A tryptophan on one of the target's strands offers a broad aromatic face at this site, with a phenylalanine, a tyrosine and several acidic side chains nearby. The target is the immunity protein Imm1 from Eubacteriales, or possibly one domain of it, and the binder is a nanobody. Every structure and binding change here is a computational prediction, not an observation.

Target: MLVCANNGNFPANDKDELKTALNAACGEIWLGEGTDSYPCMAILCCEDGASINYFESEGGTAYVSIGDKTRHGTIDVNIDGEVYQLSRGQIVPEEKILEIAEAFMNEMKLPECVEWEKI

Starting nanobody: EVQLQASGGGFVQPGGSLRLSCAASGYSYNYLAIGWFRQAPGKEREFVSAIEILRRGNTYYADSVKGRFTISRDNSKNTVYLQMNSLRAEDTATYYCAPLRGNLEEWKRGDYDYWGQGTQVTVSS

Predicted starting complex, target first:
């Protein structure tokens, strides 16, 4: 597993290394077997947690996390000069991020510990 | 909702170049990519090119434009560009940009409800 971020690439091969890598990563965070491999996940952190995307293949099916469906509107995040509008209903809480990332690292498929919406 | 504005069209001779711009008021993560489509009079709207929103930024092209058109994104301006080189008469069309959802096959079909204003490209001697 490779954690790719704006500030570097961090290998992770167990839960402890994954936690260390996610804590060190800044900006737009990508999980995968390499920098251009599939499946992969993107983690976009904000004040309330993160919006998470899962990409099955290049040009193929993609998914976004479902957090609290009762939340409406958007939150703007700035990552290295790029502004991203995240839907508030897609944000999972901070404590779920490692759980989702670990499930992906272990199984290399869409994590079942959270709900997903196909995009 | 995301509002996309296409611009940069004009009149050009065959073999010429134009750069189209697609400016967004912001990006929504309800879509994967921004794409260009075109529609000539009497024809159906067709897929031209797409670029993924996130940092990996994969690009996609219709066969008819590969090698002549280049899609790119300026991260600091929330703007997607379509550089069109070696233009031909058959490239004459109204060009539209749109947010893309689903997979590549769905993008190519162009069955989206949202279309911004287009920009006219006319290639004629």

Numbering runs sequentially along each chain, without an antibody scheme. At the start, CDR1 pairs with the backbone of target Q85, CDR2 lies against the tryptophan, target W30, and CDR3 touches target G59, G60 and I119. Substitutions are always in the binder, and each variant is compared with the baseline, the best design so far.

We first modify the binder through G26K in CDR1, and its predicted affinity rises. Glycine makes no steady contact, whereas lysine lies against target D76, V83 and Q85 and forms a salt bridge with D76. Reaching this unused negative charge probably explains the gain. K26 joins the baseline.

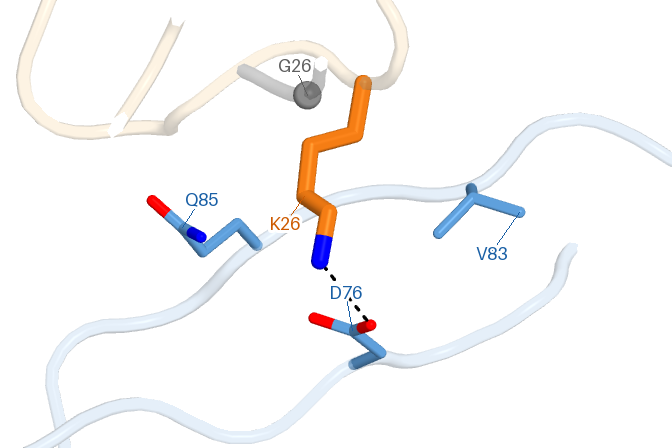
G26K beside target D76, V83 and Q85, with the old side chain gray, the new one orange and target residues blue. The close-ups each come from a single predicted structure, whose polar contacts are dashed; a bond that most other predictions lack is treated as absent in the text.

The effect of R55S, in CDR2, on predicted binding is detrimental. The arginine only grazes target W30. Serine rests against target F55, but binder L54 loses its own contact with that ring. Losing a positive charge near an acidic surface may also matter. The baseline stands.

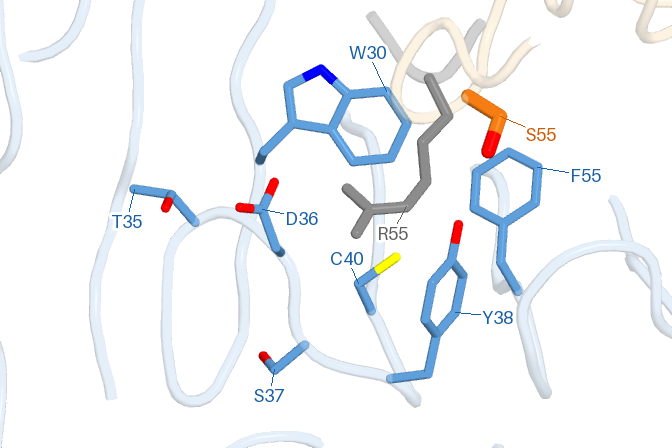
R55S with target W30, Y38, C40 and F55.

The variant combining N30D in CDR1 with L104Y in CDR3 underperforms the baseline in predicted binding. Binder N30 hydrogen-bonds to target S87 and Q90, while aspartate keeps only the Q90 bond. Tyrosine repeats leucine's contacts with target G59. The lost bond is a possible cause, but the two substitutions cannot be separated, and both are dropped.

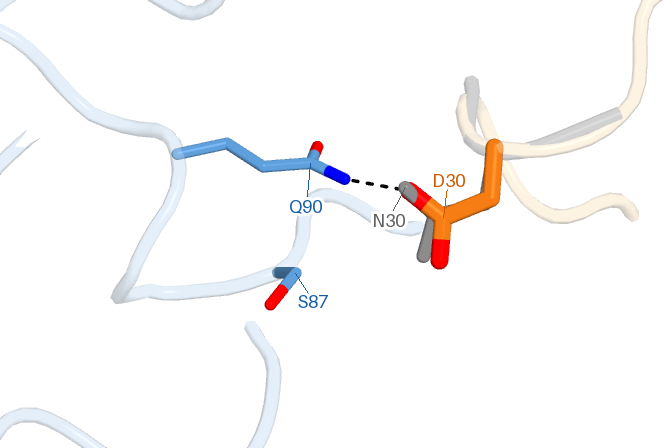
N30D with target S87 and Q90.

The R55L variant shows poorer predicted binding. Where arginine brushes target W30, leucine packs against target E28 and hydrogen-bonds to it through the backbone. Elsewhere, binder K26 loses target V83 and binder N30 loses target S87. Since neither a small polar residue nor a hydrophobic one matches arginine, its charge or reach probably helps, and it stays.

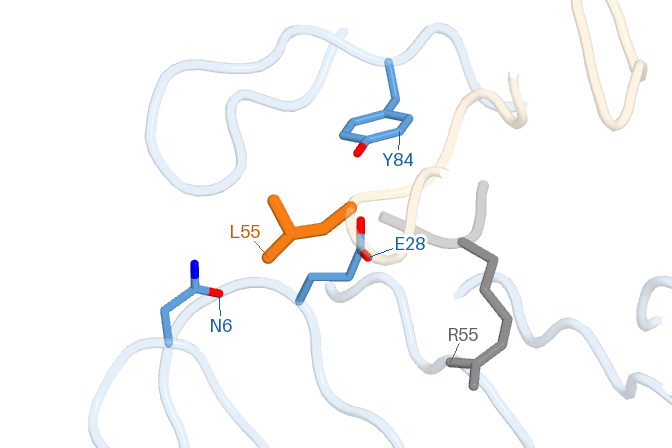
R55L near target N6, E28 and Y84, with the old binder laid onto the new pose.

Y29R, in CDR1, is worth a look because it improves predicted binding. Tyrosine sits against target L44, Y84 and L86, pairs with the Q85 backbone and hydrogen-bonds to E28. Arginine keeps the packing and pairing, turns the E28 bond into a salt bridge and adds a hydrogen bond to target N53. Its long stem apparently serves the hydrophobic patch while its tip finds polar partners. R29 is carried forward.

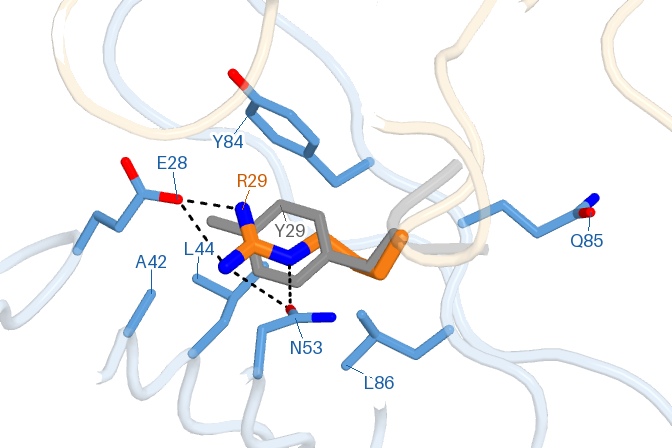
Y29R among target E28, L44, N53, Y84 and L86.

Following L54G in CDR2, the target is expected to be bound far worse than by the baseline. Leucine packs against target F55, but the glycine variant cannot be placed reliably, so its contacts are unknown. Removing the side chain may leave a gap and loosen the loop. The substitution is discarded.

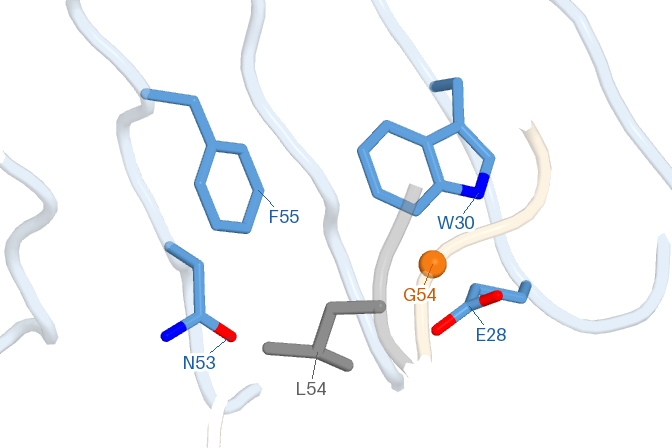
L54G near target W30 and F55, with the variant laid onto the earlier design's pose.

With E52R and N58Y together in CDR2, predicted affinity falls sharply. Binder E52 hardly reaches target G59, whereas arginine hydrogen-bonds to target Y38 and leans on target F55. Binder N58 hydrogen-bonds to target E58, but tyrosine merely skims target T35, D36 and Y38. The pose shifts, and binder R29 loses its salt bridge. The added bulk may displace the binder, though neither substitution can be blamed alone. Neither is kept.

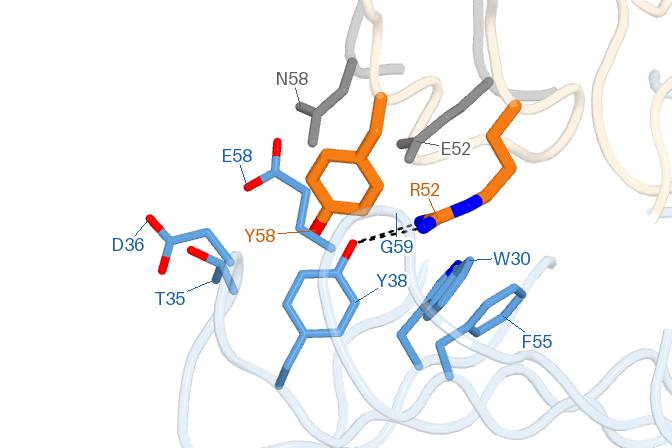
N58Y and E52R with target D36, Y38, F55 and E58.

The joint effect of L54H and L104H on predicted binding is favorable. At position 54, histidine keeps leucine's contact with target F55 and adds W30, as might suit a flat ring among aromatics. At 104, histidine retains the backbone pairing with target G59 and hydrogen-bonds to that backbone through its side chain too. Binder R55 also gains bonds to the backbone of target C4 and A5, although binder R29 loses its salt bridge. The credit cannot be divided, and both histidines enter the baseline.

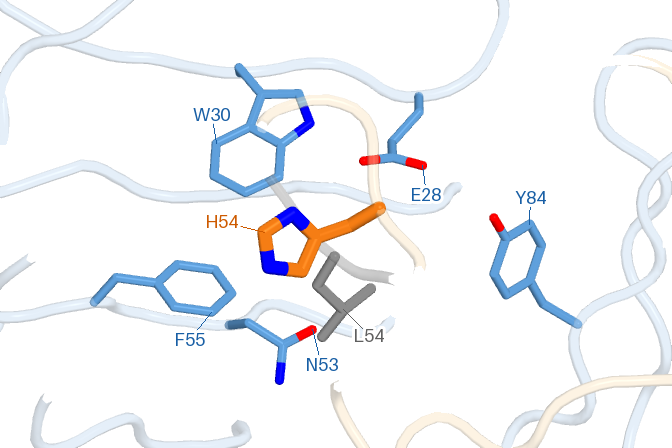
L54H with target E28, W30, N53 and F55.

The variant with Y27H in CDR1 and E52D in CDR2 falls far short of the baseline in predicted binding. Histidine preserves tyrosine's packing on target Y84 and backbone bonds to V83 and Q85, and also touches E82. Aspartate loses glutamate's faint contact with target G59. Framework residues R73 and N78 give up contacts along target E82 to Y84, but these changes do not clearly explain so large a drop. The baseline is unchanged.

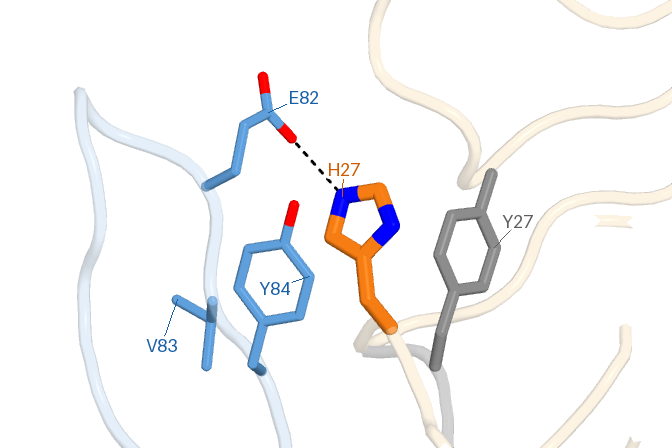
Y27H beside target E82, V83 and Y84.

The variant carrying Y27F, R29Y and H104F shows better predicted binding. F27 keeps target Y84 and the Q85 pairing but loses the backbone bond to V83. The restored Y29 gives up arginine's bond to target N53, hydrogen-bonds to E28 and extends its packing to E28 and I79. F104 trades histidine's side-chain bond for packing on target G59. Broader hydrophobic contact may be the benefit. Since arginine wins the earlier direct comparison, this result does not show tyrosine to be better by itself. All three are carried forward.

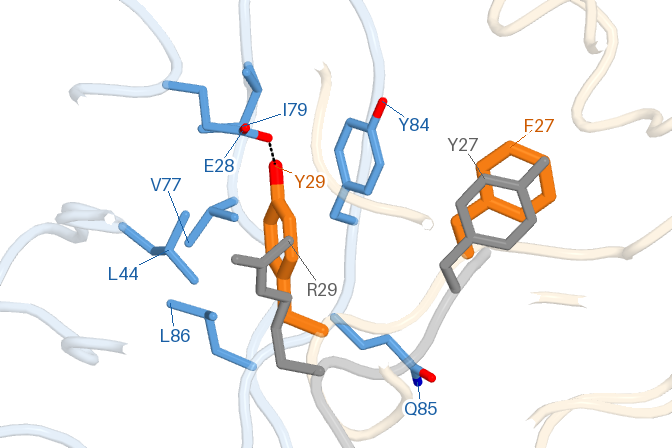
R29Y and Y27F with target E28, L44, I79, Y84 and L86.

Pairing S28K in CDR1 with N58R is worth a look because it severely impairs predicted binding. Serine and lysine both just brush target Q85. Binder N58 hydrogen-bonds to target Y38 and packs against target E58, and arginine keeps these contacts while adding salt bridges to target D36 and E58. However, binder F27 and I53 both lose target Y84. Attractive local contacts may come at the expense of the fit elsewhere. Both substitutions are dropped.

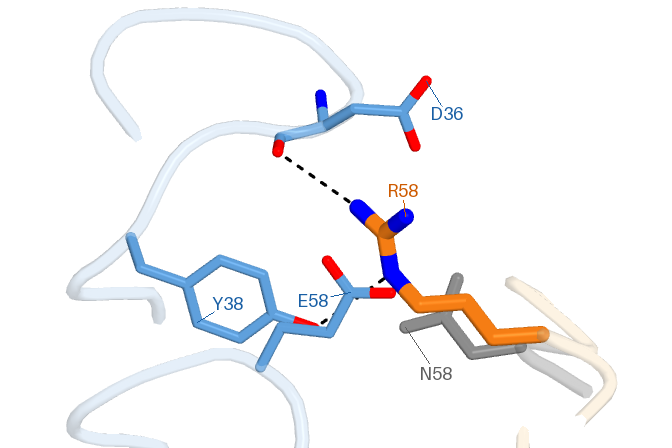
N58R with target D36, Y38 and E58.

Following K26R, Y29R and the CDR3 substitution G102D, the target is predicted to be bound far more weakly. R26 keeps the salt bridge to target D76, and D102 keeps glycine's backbone pairing with target I119. R29 bonds to target E28 and N53 but lacks tyrosine's I79 contact and Q85 pairing, while binder H54 loses both E28 and N53. Positions 29 and 54 may compete for these partners, or aspartate may strain a loop suited to glycine. None of the three is kept.

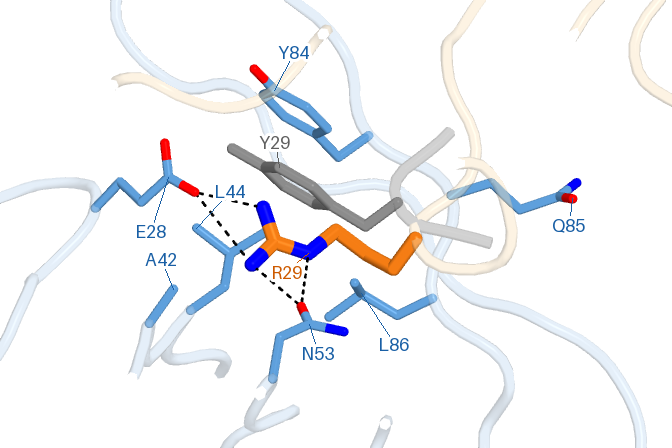
Y29R with target E28, L44, N53, Y84 and Q85.

Next the binder is modified through F27Y, R56M in CDR2 and R101Q in CDR3, and predicted affinity drops steeply. Y27 regains the backbone bond to target V83, and Q101 rests on target I119 as arginine does. Methionine still covers target W30, but it trades C40 for Y38 and cannot replace arginine's hydrogen bonds to the backbone of target T35 and S37. Binder Y29 also loses contacts. Those missing loop bonds are a plausible cause, though not an isolated one. The baseline holds.

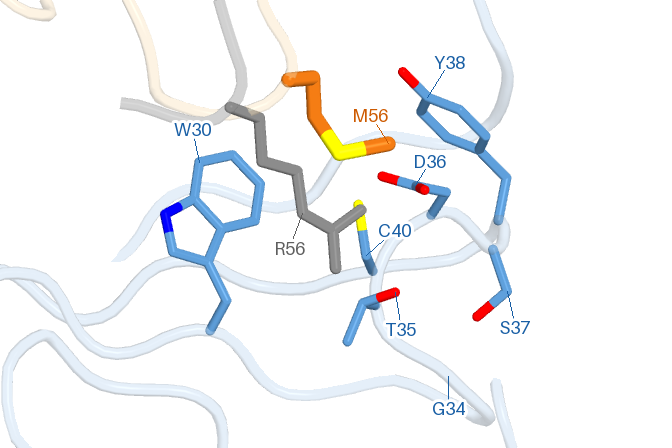
R56M with target W30, T35, S37, Y38 and C40.

The effect of N103T, in CDR3, on predicted binding is favorable. Asparagine and threonine both pack against target G60, so the contacts do not explain the gain. Threonine's branched side chain might steady the loop. T103 joins the baseline.

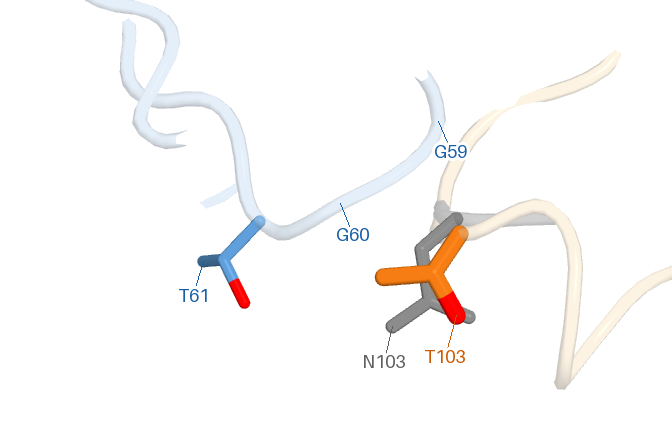
N103T beside target G59, G60 and T61.

The variant combining R55E with T103N underperforms the baseline in predicted binding. Arginine's side chain hydrogen-bonds to the backbone of target C4, A5 and E28. Glutamate bonds to target N6 instead and brings its negative charge close to target E28 and D80. N103 still touches target G60. Repulsion is likely, but undoing the favorable threonine could also account for the loss. Neither substitution is kept.

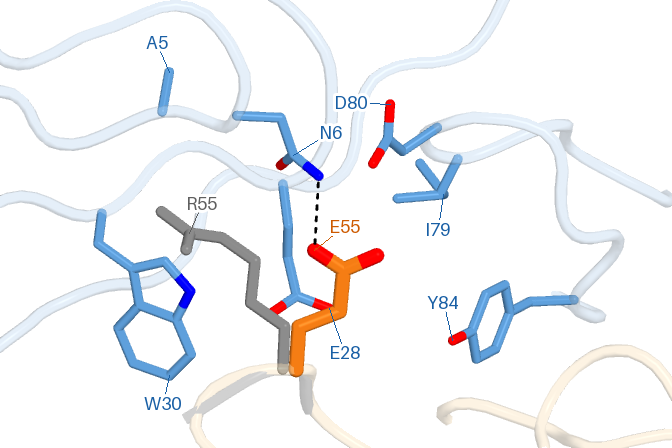
R55E with target A5, N6, E28 and D80.

The best design overall is the baseline established by N103T. It differs from the start by G26K, Y27F, L54H, N103T and L104F, and is predicted to bind far better, with a confidently modelled interface.

Final nanobody: EVQLQASGGGFVQPGGSLRLSCAASKFSYNYLAIGWFRQAPGKEREFVSAIEIHRRGNTYYADSVKGRFTISRDNSKNTVYLQMNSLRAEDTATYYCAPLRGTFEEWKRGDYDYWGQGTQVTVSS

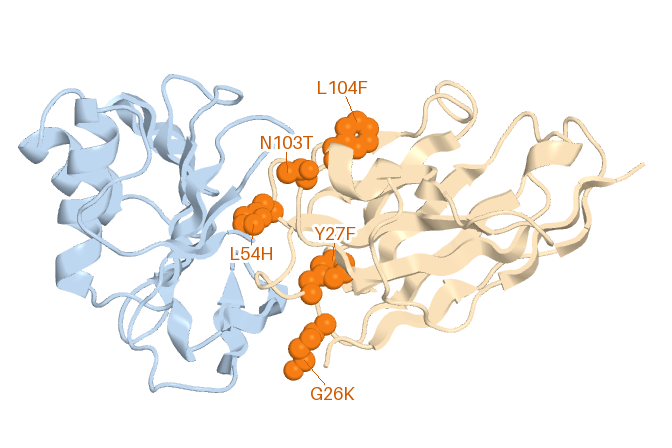
The final complex, with the target pale blue, the binder pale orange and side chains that differ from the start as orange spheres.

For this target, the predictions favor a CDR1 that pairs with the strand around target Q85. They support lysine at binder 26, facing target D76, and a large side chain at 29 that covers target L44, Y84 and L86 and offers a polar tip to E28. Tyrosine and arginine both do this, and the choice may depend on their neighbors.

In CDR2, they favor a substantial side chain at binder 54, such as histidine, against target W30 and F55, and arginine at 55 near target E28. Less directly, they support arginine at 56 for the backbone of target T35 and S37. CDR3 contributes backbone bonds to target G59 and I119, with threonine preferred to asparagine at 103. The phenylalanines at 27 and 104 succeed only as part of a group.

The predictions argue against glycine at binder 54 and against serine, leucine or probably glutamate at 55. Changes at 52 and bulky residues at 58 also call for caution, although they are tested only in combinations. Even on this acidic surface, a new salt bridge is no guarantee of better predicted binding.